# Designing a minibinder for tRNA 2-thiouridine synthesizing protein B

The target was tRNA 2-thiouridine synthesizing protein B from Methanosarcinaceae.

Target sequence: MIMSKVHQKKRSYENGGILKDVFLLTKSPDHVRTRLCWRLITQSENVVLYLTGDGVYNLLCPSVQKLPPKKILVCKEDQKARGVQIEGIVITLIDFYDRMIEDIMDEKNKVYVF

Starting binder sequence: GVDALERQVEALEEIVNSPNFPAAAKRFFDAGLLAGYVLVMIIREHAASPVGNDPDQQESIAKATRTLIKVIRKLRRDIREALEELAAQ

Predicted starting complex, target first:
């Protein structure tokens, strides 16, 4: 099973622009797709960024300052396993994957997987 | 586990790609497919990683997996019932 597709949902509502651009970044900072991810993030107004796998290494890079800490959700287990320790990040330890899946399943959101 | 999730994703994919699949449902079912693809990718990357896995992470992934399997099974039942109703008309 190969996963590379970004699934676009049209903005369907309405009363406040509640759509989110959901970015999932699994690649390390030096990956070519990571650079694309950050460029798309700078063009988005309502971003949530999920960092898991080698993507947690991005916490060590200046690019992470492009987003407020509250918009960055990090898999704490992946962070700990890789020795990445950064203050000021909001992390949902017990429901990281449930929260990620909930955002992906919300058909109003645009989802970008890297 | 991951094998059960993969079977559910493959079954859903077959339905979504069938020639009789109603276009009105496609957006919602594509979201379910994407969620499945992403979670399988994450599980496989964790299984292949030389970095050790935390038992709390394994349980968190398993919980999300069970939840998504239930969602996909419901999507499959709902669409089958709708298609059977259309065929009976």
């Amino acid at each position: 099973m190969i996963m590379s597709k970004v699934h676009q949902k049209k903005r369907s509502y309405e009363n406040g622009g509640i759509l989110k651009d959901v970015f999932l970044l699994t690649k390390s900072p030096d990956h070519v797709r990571t650079r694309l991810c950050w460029r798309l993030i700078t063009q988005s107004e309502n971003v949530v960024l999920y960092l898991t796998g080698d993507g947690v290494y991005n916490l060590l890079c200046p690019s992470v300052q492009k987003l407020p800490p509250k918009k960055i959700l990090v898999c704490k287990e992946d962070q700990k396993a890789r020795g990445v320790q950064i203050e000021g990040i909001v992390i949902t330890l017990i429901d990281f994957y449930d929260r990620m899946i909930e955002d992906i399943m919300d058909e109003k959101n645009k989802v970008y997987v890297f | 586990g991951v094998d059960a999730l993969e079977r559910q994703v493959e079954a859903l994919e077959e339905i979504v790609n069938s020639p009789n699949f109603p276009a009105a449902a496609k957006r919602f079912f594509d979201a379910g497919l994407l969620a499945g693809y992403v979670l399988v990718m994450i599980i496989r990357e964790h299984a292949a990683s030389p970095v050790g896995n935390d038992p709390d992470q394994q349980e968190s992934i398993a919980k999300a997996t069970r939840t998504l399997i239930k969602v996909i099974r419901k999507l499959r039942r709902d669409i089958r019932e709708a298609l059977e109703e259309l065929a009976a008309q």

All structures and binding effects described here were computed, and none is an experimental finding.

## Helix 2 and its partner helix

The H46F/K63N variant of the binder was predicted to lose much of its affinity. On helix 2, His46 had only grazed the target's Asp78, whereas Phe46 lay against the target's Thr52 and Gly53. On helix 3, neutral Asn63 could not keep the salt bridge from Lys63 to the target's Asp98. The binder's Gln57 also lost its hydrogen bond to the target's Tyr97. These polar losses may have outweighed the new packing, but neither replacement was tested alone.

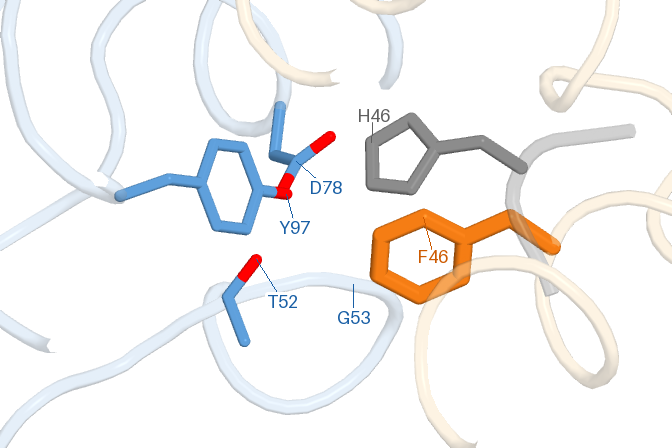
H46F near the target's Thr52, Gly53, Asp78 and Tyr97, with the old side chain in gray, the new one in orange and target residues in blue. Throughout, dashed lines are the polar contacts of just the one model drawn; the description keeps to bonds found in a majority of the models.

Once I42L, E45K and I61E were made, the modelled grip was far looser than that of the working design, still the starting sequence, and the binder could not be placed reliably. Its Ile42 had rested on the target's Tyr97 and Met100, Ile61 on Tyr97, and Glu45 had brushed the target's Thr26. A carboxylate at 61 would plausibly suit that nonpolar patch poorly, although the reshaped side chain at 42 or the charge reversal at 45 could also have been responsible.

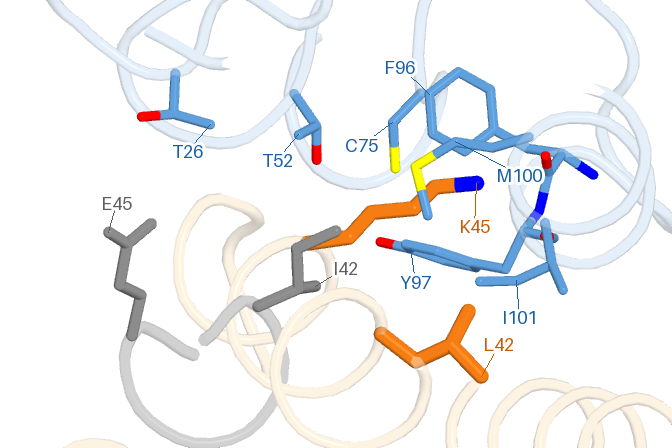
I42L and E45K, laid onto the earlier design's pose, near the target's Thr26, Thr52, Tyr97 and Met100.

A23P with A24S gave what was likely a better binder, and this variant became the working design. Neither position, at the start of helix 2, had a lasting contact with the target before or after. The binder's nearby Arg27, however, gained a hydrogen bond to the backbone of the target's Glu107. Proline and serine are both common in the first turn of a helix, so the benefit may have come indirectly through local structure.

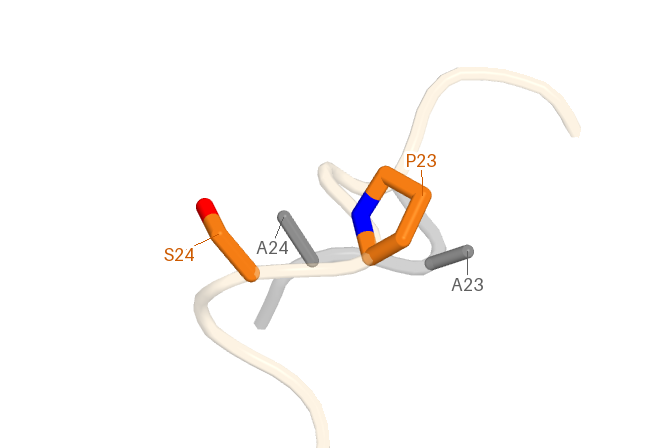
A23P and A24S, with no target residue close enough to be drawn.

Under A35R and K63M, predicted binding was essentially unaffected, and the pair was not kept. Ala35 had touched the target's Ile104 and Met105, and the longer arginine reached Ile101 as well. Met63 traded the salt bridge with the target's Asp98 for packing against Glu77 and Tyr97. As the binder repositioned, its His46 gained a hydrogen bond to the target's Asp78, while its Arg27, Ala31 and Leu34 lost contacts. Gains and losses apparently balanced.

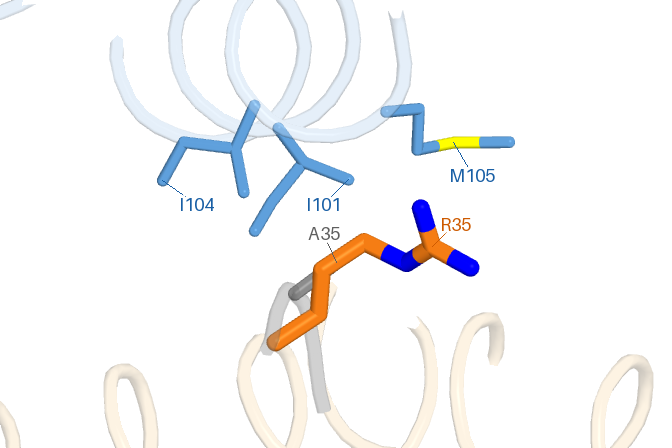
A35R beside the target's Ile101, Ile104 and Met105.

M41K with L68A, compared with the working design, was predicted to reduce affinity sharply, and no dependable binding mode emerged. The binder's Met41 had covered the target's Val113, and its Leu68 had met the target's Ile101. One replacement brought a charge to a hydrophobic contact and the other removed most of a hydrophobic side chain. Either could account for the loss.

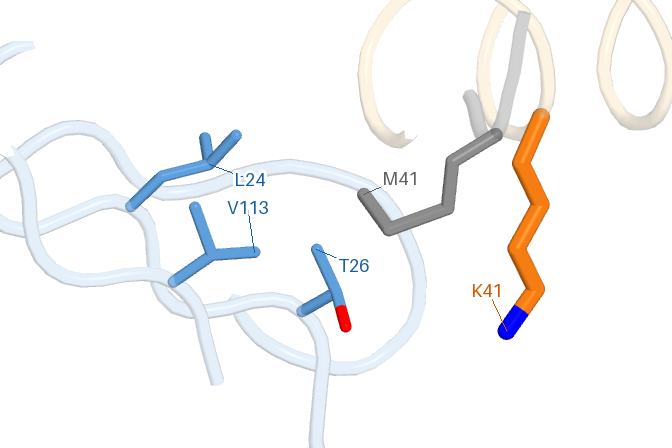
M41K near the target's Leu24, Thr26 and Val113.

## The connecting loop and the start of helix 3

In the V51S variant, computed recognition of the target was poorer. Val51, in the loop between helices 2 and 3, had leaned on the target's Ala81 and Arg82. Serine instead formed a hydrogen bond to the target's Asp78, and the binder's Asp56 came close to the like charge of the target's Glu77. The new bond probably did not repay the lost nonpolar contact and the added repulsion, so valine stayed.

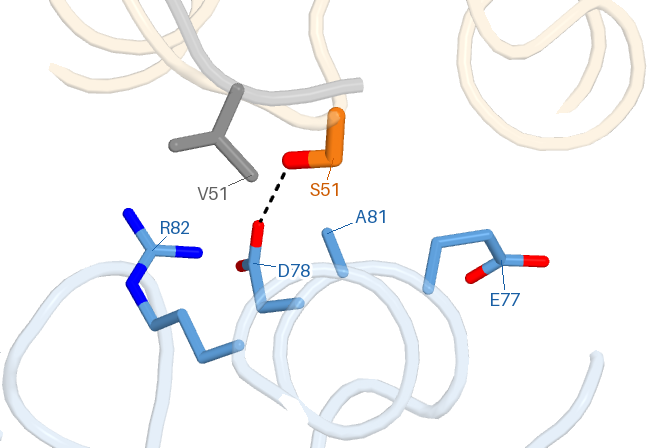
V51S near the target's Glu77, Asp78, Ala81 and Arg82, with the old binder laid onto the new pose.

The Q57T/S60I/V71M variant kept about the same predicted affinity and was set aside. Gln57 had lain against the target's Glu77 and Tyr97 and hydrogen-bonded to Asp78 and Tyr97, whereas the shorter threonine merely skimmed Ala81. Ile60 extended serine's contact with the target's Tyr97 to Cys75, Glu77 and Asp78, and Met71 firmed up a faint contact with the target's Met105. The binder moved, losing contacts from Val51 and Asp54 and the Lys63 salt bridge, which may have offset the added packing.

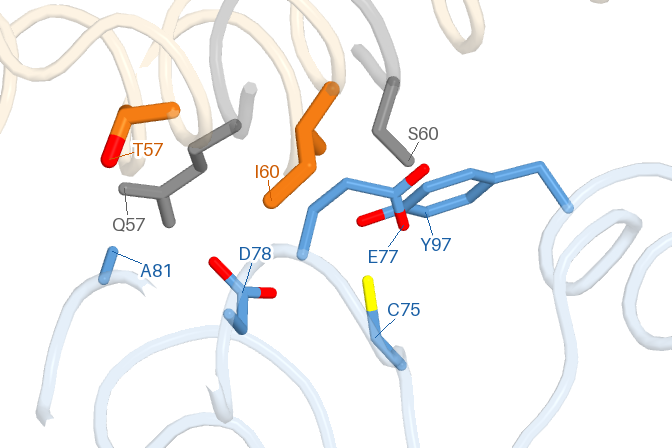
S60I and Q57T near the target's Cys75, Glu77, Asp78, Ala81 and Tyr97, with the old binder laid onto the new pose.

With Q57Y alone, the binder was expected to grip the target more tightly, and the replacement entered the working design. Tyrosine kept glutamine's packing against the target's Glu77 and Tyr97 but not its hydrogen bonds. The binder's His46 now bonded to the target's Asp78, its Val51 moved from the target's Ala81 and Arg82 to Glu77, and its Ser60 left the target's Tyr97. The broad ring may have fitted this surface better. The His46 bond was unlikely to be the whole explanation, having also appeared in variants that brought no gain.

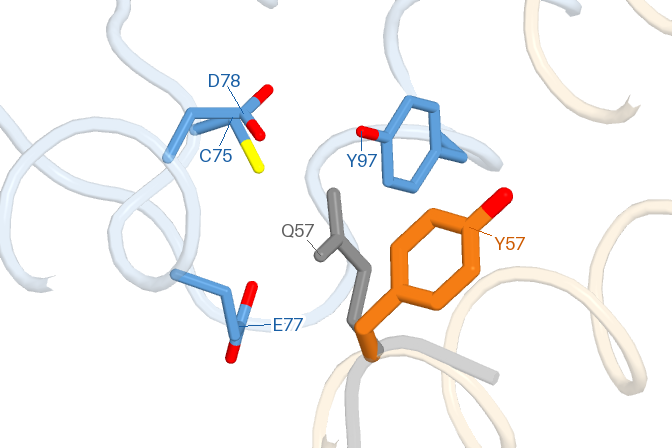
Q57Y beside the target's Cys75, Glu77, Asp78 and Tyr97.

E59L with T65R yielded a binder likely on par with the working design, and neither was retained. Both original residues, on helix 3, had lacked a persistent target contact. Leu59 just reached the target's Ile94, Arg65 found no partner, and a backbone hydrogen bond from the binder's Ala64 to the target's Asp98 disappeared. These side chains seemed too peripheral to matter much.

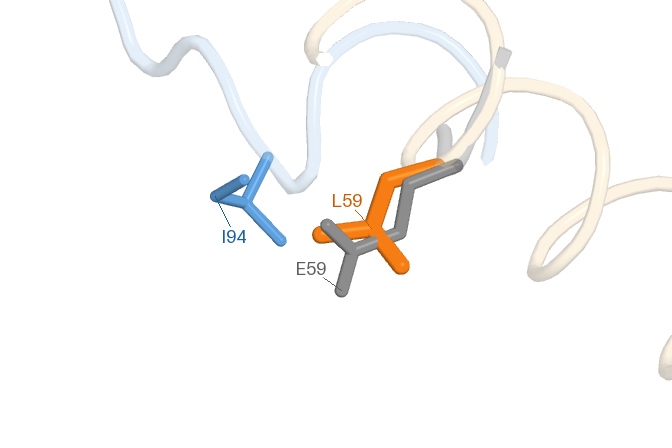
E59L near the target's Ile94.

## The patch around the target's Ile104 and Val111

Under L34M and Y57F, modelled binding was about the same, leaving the working design unchanged. Despite some movement of the binder, Met34 on helix 2 met the target's Ile104 and Val111 as leucine had, and Phe57 met the target's Glu77 and Tyr97 as tyrosine had. Both replacements were conservative, and the result suggested that the tyrosine hydroxyl was dispensable.

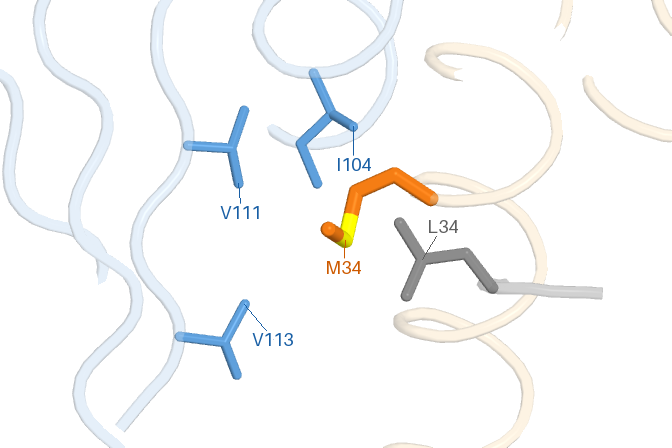
L34M near the target's Ile104, Val111 and Val113.

L34W was predicted to reduce affinity relative to the working design and was discarded. Tryptophan kept leucine's contact with the target's Val111 but lost Ile104, although the binder's Ile42 gained a contact with the target's Leu24. A bulky, rigid ring probably fitted this site less well than the aliphatic chains of leucine and methionine.

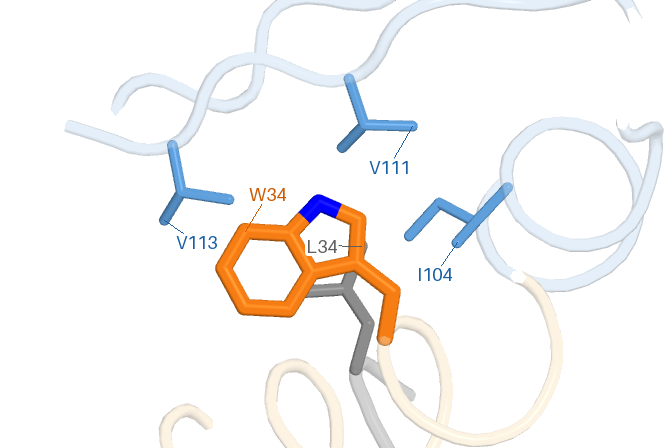
L34W near the target's Ile104, Val111 and Val113.

In the L34R/V40I/Y57Q variant, predicted recognition was better, and all three replacements were carried forward. Arg34 retained leucine's contacts with the target's Ile104 and Val111 and added a hydrogen bond to the Ile104 backbone, as suits a flexible hydrocarbon stem with a polar tip. Position 40 remained out of regular contact. The restored Gln57 gave up tyrosine's packing and bonded to the target's Arg82, a different partner from before.

The binder also resettled. Its Ala31, Leu39 and Ile42 gained contacts with the target's Glu107, Tyr97 and Leu24, respectively, while its Ala35, Val38 and Val51 lost others. The improvement could not be assigned to any one replacement.

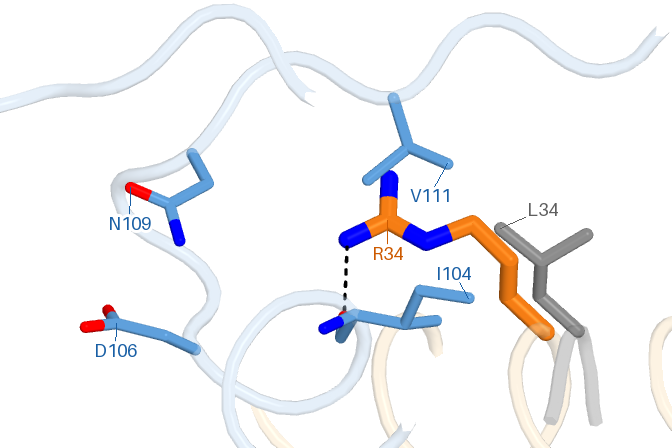
L34R near the target's Ile104, Asp106, Asn109 and Val111.

## The loop and the length of helix 3

The D54R variant kept roughly the same computed affinity and was not adopted. The binder's Asp54 had rested against the target's Ala81, and arginine formed a hydrogen bond to that residue's backbone. New bonds joined the binder's His46 and Ser49 to the target's Thr52 and Arg82, but its Ala31, Arg34 and His46 each lost some packing. This loop position appeared to tolerate either charge.

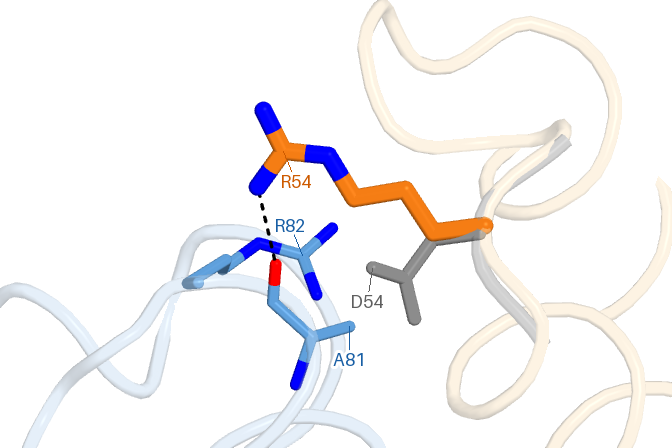
D54R beside the target's Ala81 and Arg82.

Once R27S, D54F and T67N were made, the predicted grip was about as tight as that of the working design, which stayed in place. Ser27 formed a hydrogen bond to the target's Glu107, by then only grazed by arginine, and Phe54 had less contact with the target's Ala81 than aspartate had. Asn67 preserved threonine's contact with the target's Tyr97 and hydrogen bond to Asp98, but lost Ile101. These small exchanges may have cancelled out.

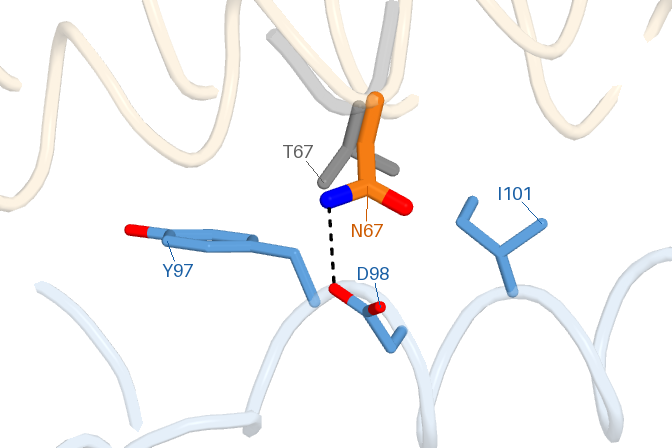
T67N near the target's Tyr97, Asp98 and Ile101.

S49A gave a binder likely to match the working design and was not kept. This loop serine had lightly touched the target's Asp54 and Arg82, and alanine brushed only Arg82. The binder's His46 and Gln57 gained hydrogen bonds to the target's Thr52 and Asp78 without evident benefit. The serine hydroxyl apparently contributed little.

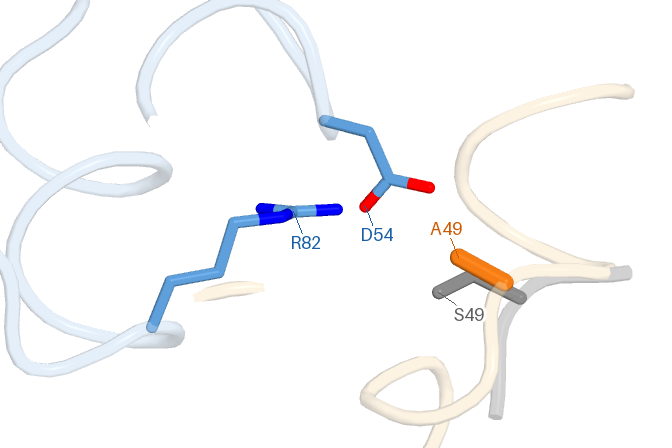
S49A near the target's Asp54 and Arg82.

Under D56S and T67V, expected binding was again little affected, so neither was retained. Ser56 touched the target's Glu77, Lys80 and Ala81, just as aspartate had. Val67, similar in shape to threonine, stayed against the target's Tyr97 and Ile101 but could not hydrogen-bond to Asp98. Neither the charge at 56 nor the hydroxyl at 67 seemed essential, though their effects might have offset each other.

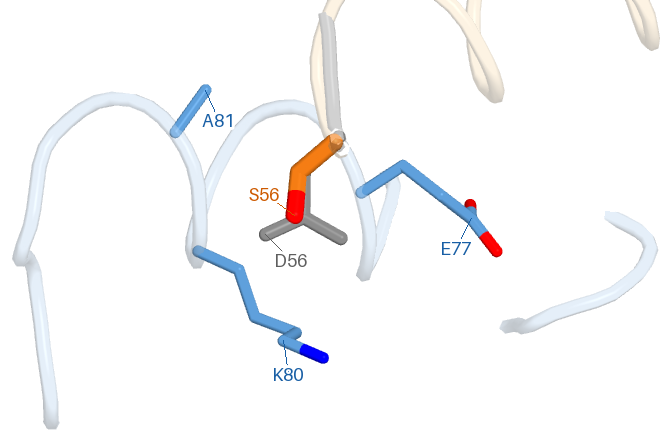
D56S near the target's Glu77, Lys80 and Ala81.

K74T, compared with the working design, was predicted to preserve affinity and was also left out. The long Lys74 side chain on helix 3 had reached the target's Met105, whereas threonine made no lasting contact. That interaction was therefore probably a minor one.

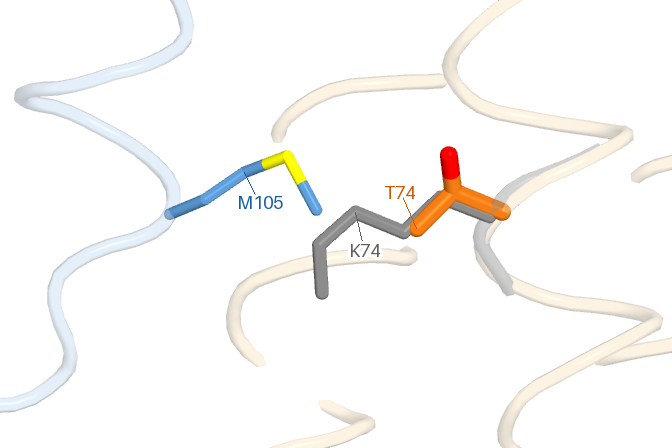
K74T near the target's Met105.

## The interface as a whole

The best design overall carried A23P, A24S, L34R and V40I, with position 57 back at glutamine. It was predicted to bind far better than the starting design, through a confidently modelled interface.

Final binder sequence: GVDALERQVEALEEIVNSPNFPPSAKRFFDAGLRAGYVLIMIIREHAASPVGNDPDQQESIAKATRTLIKVIRKLRRDIREALEELAAQ

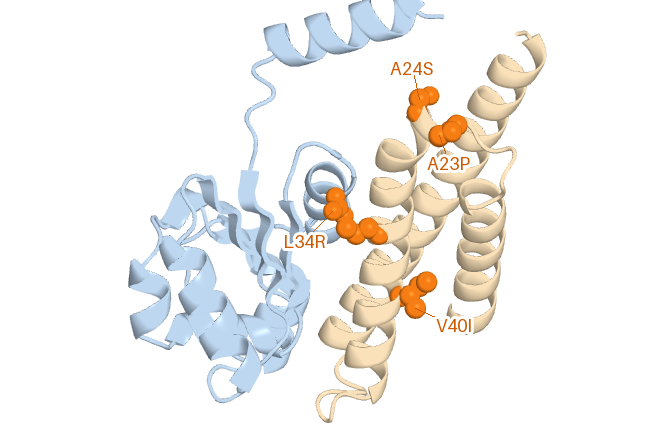
The final complex, with the target in pale blue, the binder in pale orange and side chains that differ from the start as orange spheres.

The predictions favored nonpolar coverage of the target's Tyr97, Met100, Ile101, Ile104 and Met105 and the strand residues Leu24, Val111 and Val113. The binder's Ala31, Ala35, Leu39, Met41, Ile42, Ala64, Thr67 and Val71 supplied much of it. Position 34 suited a flexible chain, with arginine also bonding to the target's backbone. Valine was preferred to serine at 51, and proline and serine together were favored at 23 and 24, outside the contact surface.

Polar side chains complemented this core. In the final model, the binder's Glu45, Lys63 and Lys70 formed salt bridges with the target's Lys27, Glu77 and Asp98, respectively. Its His46 and Ser60 bonded to the target's Asp78, and its Gln57 to the target's Arg82, although an aromatic ring at 57 had been favored in the earlier pose. Binder positions 49, 54 and 74 were tolerant, and extra hydrogen bonds did not reliably improve predicted binding.

The predictions argued against tryptophan at 34 and serine at 51. They also disfavored, though only in combined replacements, phenylalanine at 46 with asparagine at 63, and variants that put charge at the hydrophobic positions 41 or 61 while changing the nonpolar side chains at 68 or 42.